Designing a minibinder against a PIN family toxin

The target is a putative toxin of the PIN family, from a toxin-antitoxin system in an Armatimonadota bacterium. Its binding site is mostly helical, with hydrophobic patches, several arginines and a loop carrying a tryptophan.

Target sequence: MPQRVVFDSNVIISAIGWGGKPRQCLSLAQDGKVHGLTCSAILDEVHQKLIQKLRFSTDRAQRYIEALREFLEVISTTGEVKGVCKDPKDEAVLECAVLGKASYLVTGDRDHLLPIREFRGILIVSPAEFLRILESDST

Starting binder, 82 residues: RLLTLDEMHRDFPKVVAPLIREIKEANPDLGLDDEEDEALEDFLDEAEAGKEPDVESLGYRVYLRLLRRILGDPNFDFEDED

Every structure and binding effect described here is computed, and none is measured.

The binder's first helix sets Leu5 against target Leu26 and Phe71, Met8 against target Tyr64, and Phe12 among target Ile16, Leu54 and Phe56. Its third helix gathers around target Trp18, and its tail lays Phe76 and Phe78 near target Ile13 and Pro22. Mutations always refer to the binder. Each design is built on the best so far, the current lead, which begins as the starting sequence.

For this binder, Arg1Asn/Leu2Tyr/Phe12Asn/Leu64Ala is predicted to hinder binding greatly. Binder Asn12 hydrogen bonds to target Ile16, Arg60 and Tyr64 but gives up the ring's packing against Leu54 and Phe56. Binder Ala64 falls short of target Trp18, and the pose shifts. The polar bonds probably fail to repay the lost hydrophobic burial, and the mutations are dropped.

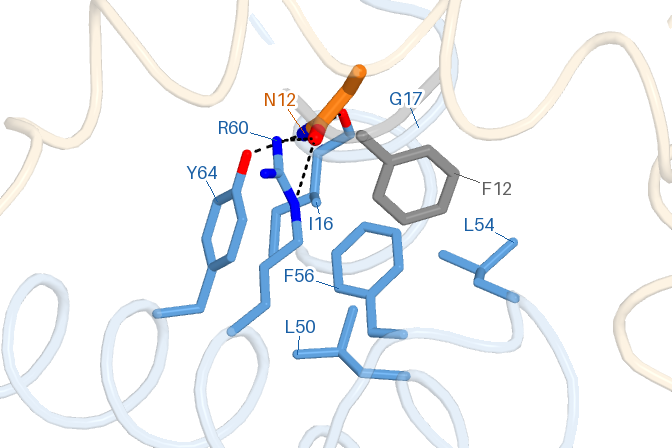
Phe12Asn near target Ile16, Leu54 and Phe56, with the old side chain gray, the new one orange and target residues blue. The close-ups each come from a single predicted structure, whose polar contacts are dashed; only those that persist from model to model count as bonds in the text.

Next comes Phe12Leu/Asn75Thr/Glu81Leu/Asp82Trp, and predicted affinity is about maintained. Binder Leu12 still covers target Ile16 and Phe56, though not Leu54. The tail loses its salt bridge to target Arg110, while its new Leu81 and Trp82 meet target Pro22 and Trp18. Gains and losses may cancel, and the current lead stays.

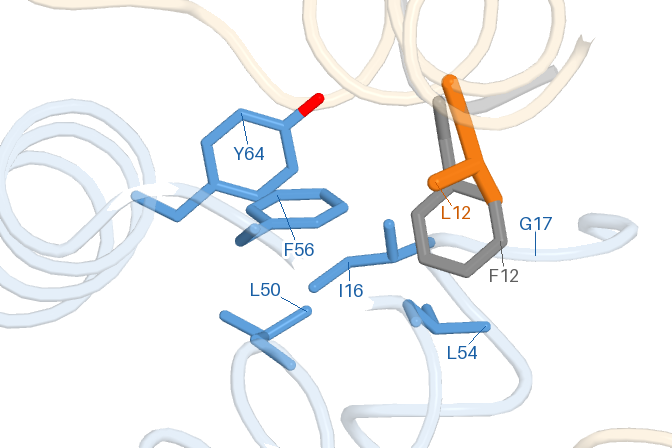
Phe12Leu among target Ile16, Leu54 and Phe56.

With Asp11Gln/Leu19Trp/Leu67Trp/Phe76Leu, the modelled interaction is severely undermined. Binder Trp67 spreads over more of the target, but neutral Gln11 cannot keep the salt bridge to target Arg60, and binder Leu76 lets go of target Ile13 and Trp18. Added bulk apparently does not make up for this, and nothing is kept.

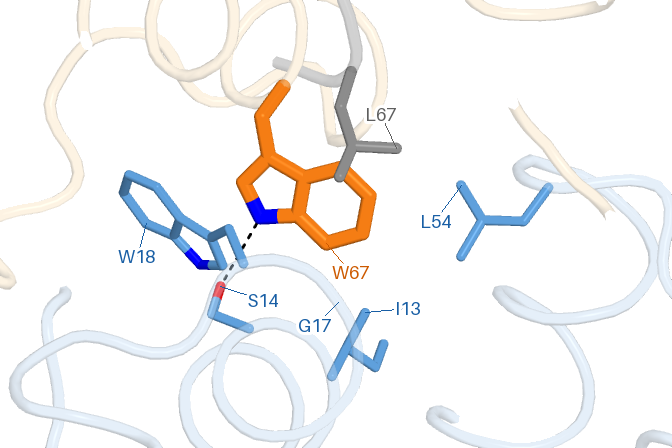
Leu67Trp beside target Ile13, Ser14 and Trp18.

Predicted binding under Thr4Gln/Phe76Val/Phe78Ala is impaired, so the current lead stands. Binder Val76 no longer reaches target Ile13 or Trp18, and binder Ala78 vacates the patch around target Pro22 and Pro127. Removing both tail rings is the likely cause, since position 4 hardly meets the target either way.

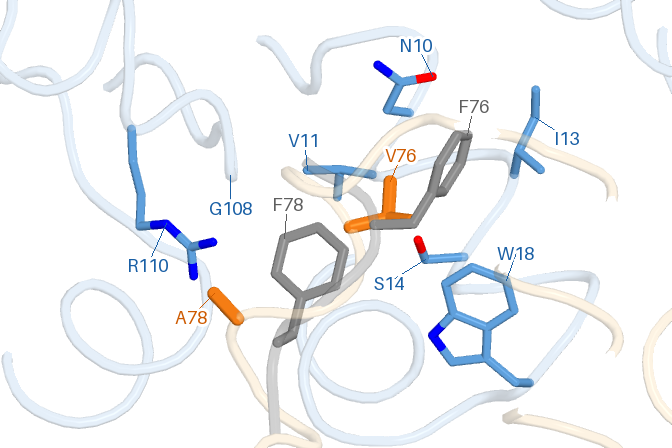
Phe76Val/Phe78Ala near target Asn10, Ile13 and Trp18.

The interaction made by the His9Ser/Val15Leu/Tyr60Phe/Glu81Gln variant is expected to roughly match the current lead, which stays. Binder Ser9 still hydrogen bonds to target Arg23, and binder Leu15 and Phe60 pack as their predecessors do. Salt bridges to target Arg60 and Arg110 disappear with no evident net cost.

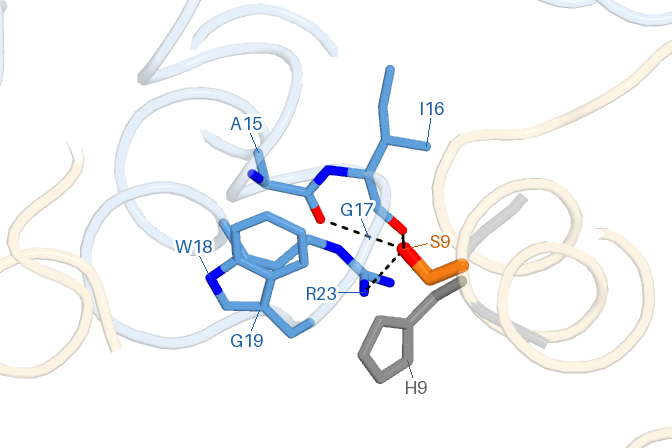
His9Ser beside target Ala15, Ile16 and Arg23.

For this binder, His9Met/Glu46Asn/Tyr60Phe/Glu79Asp is computed to be about neutral and is not adopted. Binder Met9 replaces histidine's hydrogen bonds with packing against target Ile16, Gly19 and Arg23, perhaps an even trade. Binder Phe60 stays on target Trp18 without the hydroxyl's hydrogen bond, and the other two positions make no lasting contact.

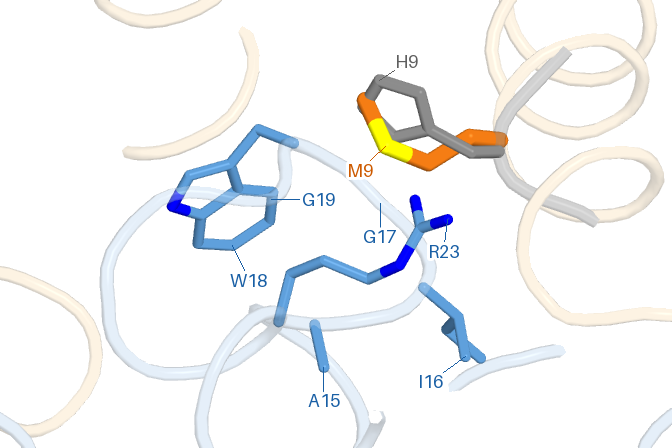
His9Met beside target Ile16, Gly19 and Arg23.

Next comes Asn75Ser/Phe76Tyr/Asp77Val, and predicted affinity improves. Binder Tyr76 keeps the old ring's partners, and Ser75 rests against target Asn10 and Asp109. Binder position 77 trades a backbone hydrogen bond with target Arg110 for bonds to Ser14 and Trp18, and its valine covers target Pro22 and Pro127. A nonpolar side chain plausibly suits those prolines, though no mutation is tested alone. All three enter the current lead.

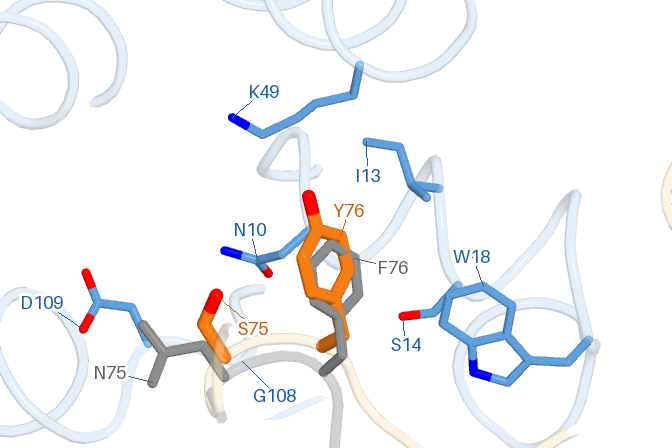
Asn75Ser/Phe76Tyr near target Asn10, Trp18 and Asp109.

With Leu3Ile/Phe12Ile/Glu22Arg, the modelled interaction is undermined, and the design is set aside. Binder Glu22 forms a salt bridge with target Arg55, so arginine there replaces attraction with likely repulsion. Binder Ile12 also loses target Trp18 and Leu54, which may add to the cost.

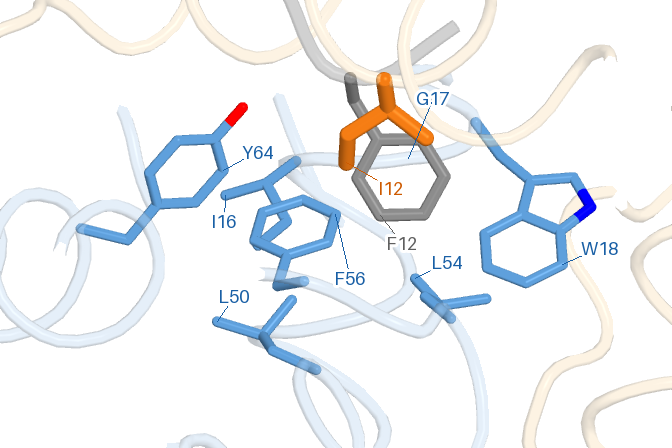
Phe12Ile among target Trp18, Leu54 and Phe56.

Predicted binding under Arg1Tyr/Leu3Val/Val16Pro/Ile70Thr is badly impaired. Binder Val3 withdraws from target Arg63 and Tyr64, and binder Pro16 only grazes target Leu54. Proline also lacks the backbone hydrogen that a helix needs, so it may distort the first helix. The current lead stays.

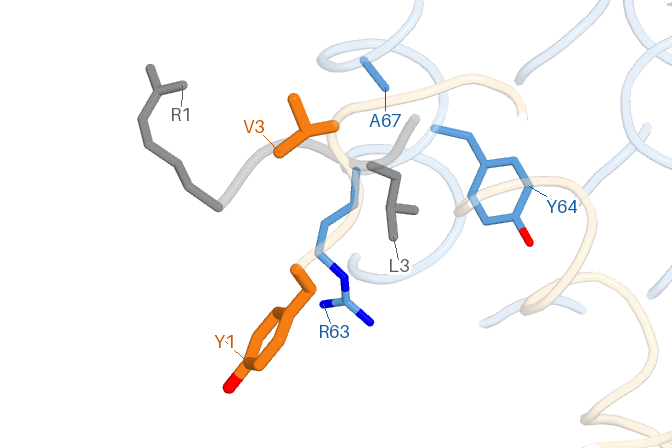
Arg1Tyr/Leu3Val near target Arg63, Tyr64 and Ala67.

The interaction made by the Leu5Phe/Asp11Leu/Val77Ile/Glu79Asn variant is predicted to be far weaker than the current lead's, and it is dropped. No reliable pose emerges, so new contacts cannot explain the result. The mutations do remove the charges that pair binder Asp11 and Glu79 with target Arg60 and Lys21.

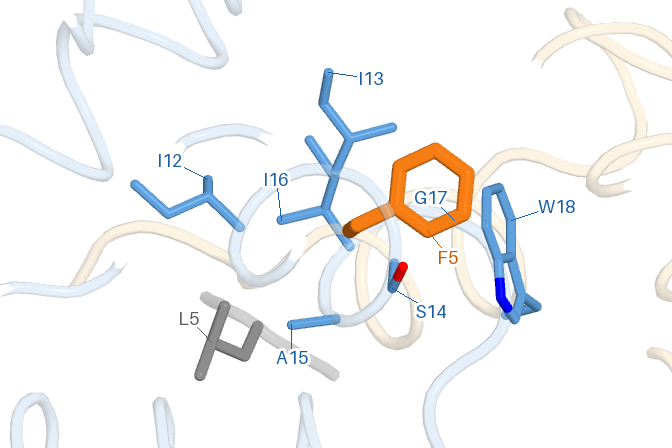
Leu5Phe, with the variant laid onto the earlier design's pose and target Ile12 through Trp18 drawn.

For this binder, Met8Asn/Asp11Ser/Ser75Asp/Phe78Tyr is expected to hinder binding greatly and is discarded. Its placement is also uncertain. In the current lead, Met8 and Asp11 both press on target Tyr64, so small polar replacements might loosen that grip, but this is conjecture.

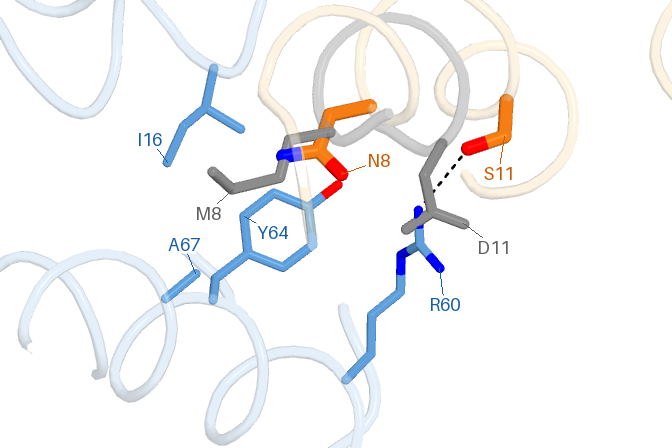
Met8Asn/Asp11Ser with target Ile16, Arg60, Tyr64 and Ala67.

Next comes Leu2Ser/His9Met/Pro13Thr/Tyr60Phe, and predicted affinity improves, so all four join the current lead. Binder Met9 and Phe60 lie against target Trp18, with Met9 also bonding backbone to backbone with target Ile16. Binder Ser2 meets target Ala67 and Glu70, and binder Phe12 gains target Leu50 and Tyr64. Binder Thr13 makes little contact, but removing proline may let the helix settle. His9Met and Tyr60Phe appear in an earlier neutral design, so the gain may depend on the other two mutations or on the altered tail.

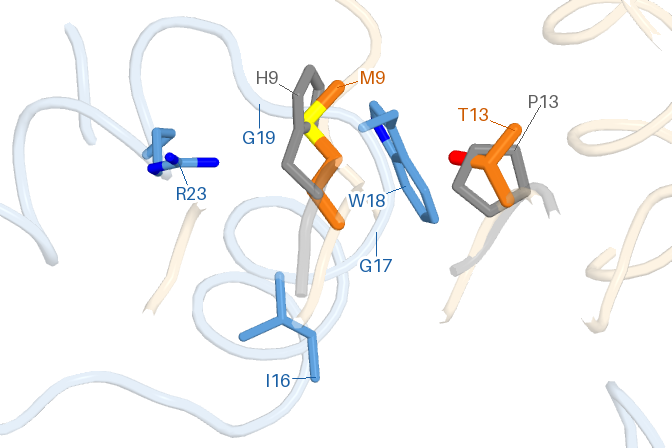
His9Met/Pro13Thr near target Ile16, Gly17 and Trp18.

With Phe12Leu/Val16Asn/Leu19Met/Phe60Arg, the modelled interaction is severely undermined, and nothing is kept. Binder positions 12 and 60 both stop packing against target Trp18, although the new arginine bonds to its backbone. Polar Asn16 pulls away from target Leu54. Since an earlier design tolerates Phe12Leu, the combined loss of hydrophobic contact is the likelier explanation.

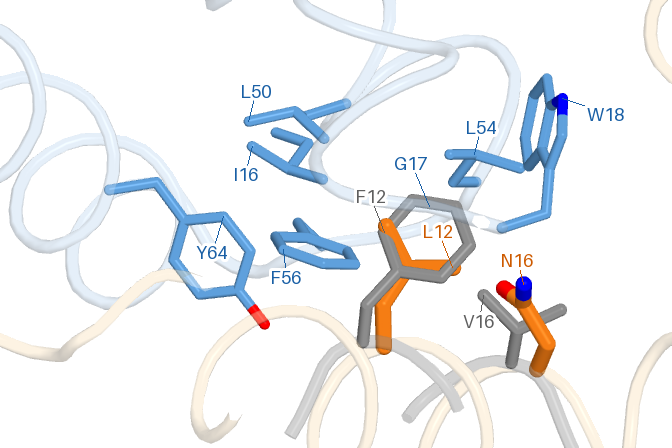
Phe12Leu/Val16Asn near target Trp18, Leu50 and Leu54.

Predicted binding under Leu5Val/Leu67Tyr/Leu71Phe is sharply impaired. The binder's shorter Val5 gains target Phe71 but loses Arg23 and Ser27. On the third helix, binder Tyr67 stays with target Trp18, while position 71 leaves it for target Ile13. The larger rings may disturb the fit, as binder Phe12 loses Trp18 too. The current lead holds.

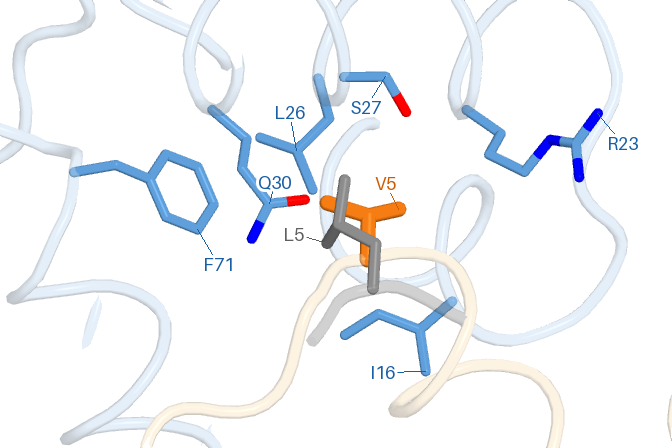
Leu5Val among target Arg23, Leu26, Ser27 and Gln30.

The interaction made by the Asp6Phe/Met8Ser/Phe12Tyr/Pro74Lys variant loses much predicted strength against the current lead, which stays. Binder Phe6 forfeits the salt bridge to target Arg23, binder Ser8 loses target Ile16 and Ala67, and binder Tyr12 loses target Trp18, Leu50 and Tyr64. A new salt bridge from binder Lys74 to target Asp111 apparently cannot compensate.

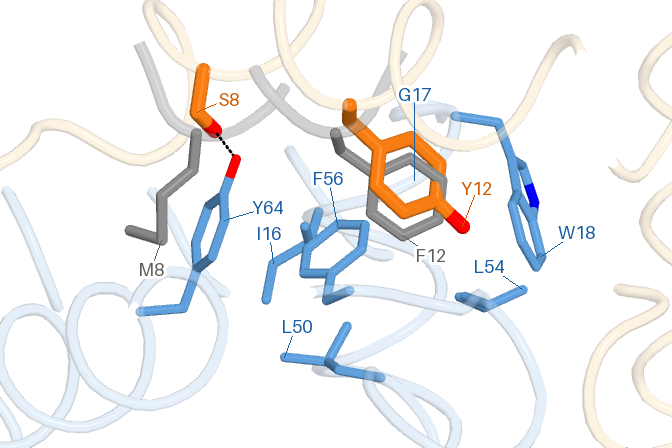
Met8Ser/Phe12Tyr near target Ile16, Leu50 and Tyr64.

For this binder, Leu5Ile/Met9Thr/Tyr76Trp is computed to hinder binding greatly and is dropped. Binder Ile5 and Trp76 keep most or all of the old partners, but binder Thr9 loses packing with target Trp18, and binder Val77 loses its bond to that residue. These modest changes do not fully explain so large a drop.

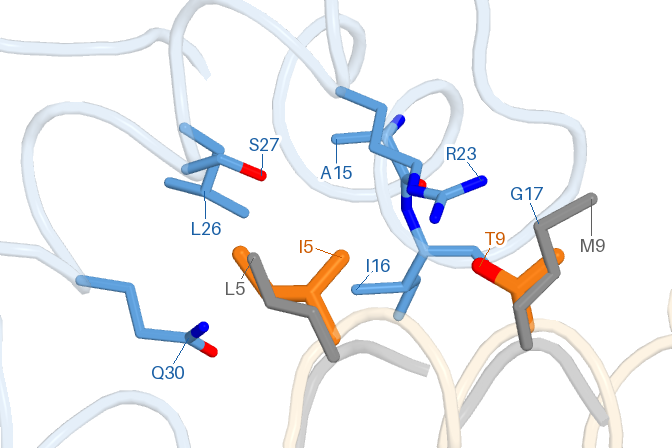
Leu5Ile/Met9Thr near target Ile16, Arg23 and Leu26.

Next comes Leu5Asp/Phe12Met/Pro74Ala/Phe78Tyr, and predicted affinity is much worse. Binder Met12 retains most of the ring's contacts, and binder Tyr78 moves from target Trp18 to Pro22 and Pro127. Binder Asp5, however, nearly leaves the interface, probably because a short, charged side chain suits the surface around target Leu26 poorly. The current lead stays.

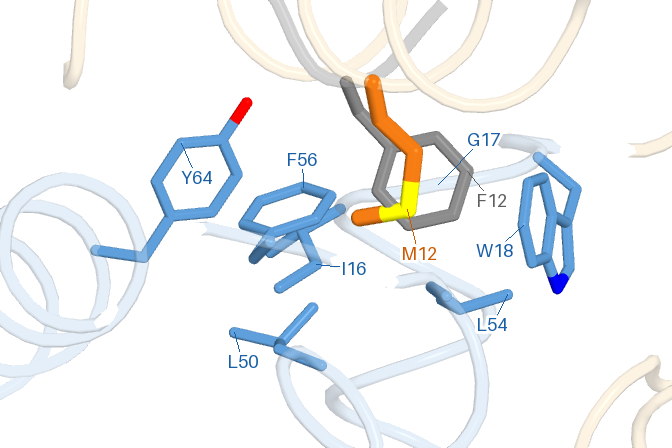
Phe12Met among target Trp18, Leu50, Leu54 and Phe56.

With Leu5Ile/Met9Asp/Leu71Arg, the modelled interaction is severely undermined, and the design is discarded. Binder Asp9 gains a salt bridge to target Arg23 but leaves Trp18, while binder Arg71 abandons target Trp18 and Leu54. The pose shifts, and binder Phe60 loses Trp18 as well. Charges seem a poor substitute for this hydrophobic cluster.

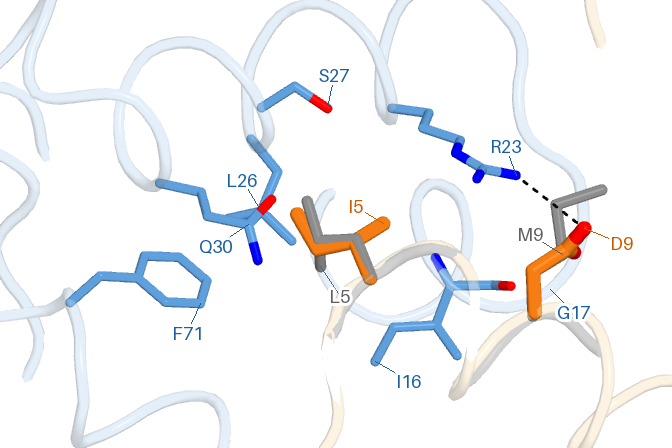
Leu5Ile/Met9Asp near target Arg23, Leu26 and Gln30.

Predicted binding under Met8Tyr/Phe12Tyr/Leu67Ile/Tyr76Trp is heavily impaired, and nothing is carried forward. Binder Ile67 and Trp76 keep the old partners, but binder Tyr8 and Tyr12 both lose their backbone hydrogen bonds to target Tyr64, and Tyr12 misses target Leu50. The two tyrosines may keep the first helix from seating closely.

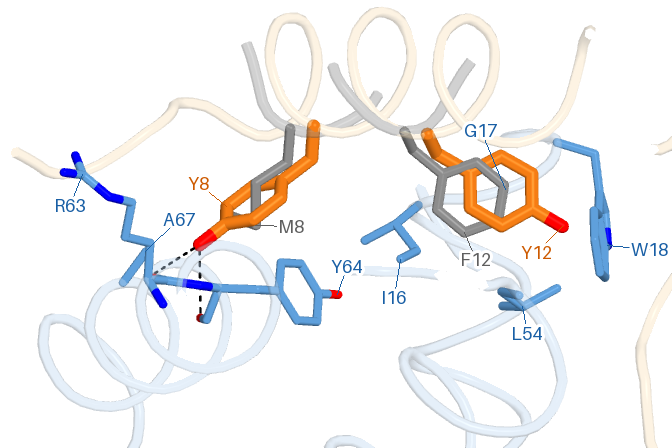
Met8Tyr/Phe12Tyr near target Ile16, Phe56 and Tyr64.

The best design overall carries Leu2Ser/His9Met/Pro13Thr/Tyr60Phe/Asn75Ser/Phe76Tyr/Asp77Val. It is predicted to bind far better than the start, and its interface is modelled with confidence.

Final sequence: RSLTLDEMMRDFTKVVAPLIREIKEANPDLGLDDEEDEALEDFLDEAEAGKEPDVESLGFRVYLRLLRRILGDPSYVFEDED

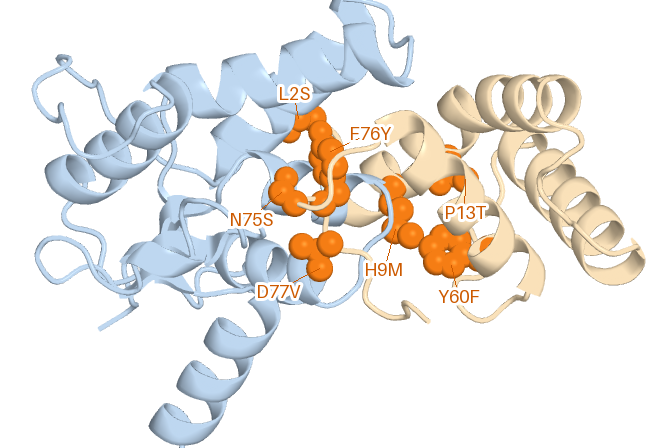
The final complex, with the target pale blue, the binder pale orange and side chains that differ from the start as orange spheres.

The predictions favor a binder whose first helix presents a closely fitted hydrophobic face. That means Leu5 against target Leu26, Met8 against target Ile16 and Tyr64, Phe12 among target Leu50, Leu54 and Phe56, and Val16 and Leu19 over target Leu54. Alongside, the binder's acidic Asp6, Asp11 and Glu22 pair with target Arg23, Arg60 and Arg55. The predictions also favor surrounding target Trp18 with nonpolar side chains, here binder Met9, Phe12, Phe60, Leu64, Leu67, Leu71 and Phe78. In the tail, they favor Tyr76 by target Ile13 and Val77 on target Pro22 and Pro127.

Because mutations always come in groups, the warnings are inferences. The predictions disfavor replacing binder Leu5 or Met8, putting polar groups at position 12, proline or asparagine at 16, or arginine at 22, 60 or 71, and stripping the tail of its rings. Every design with tryptophan at 76 or a new residue at 67 also fares poorly. Extra hydrogen bonds and salt bridges are not predicted to rescue a design that gives up its central hydrophobic packing.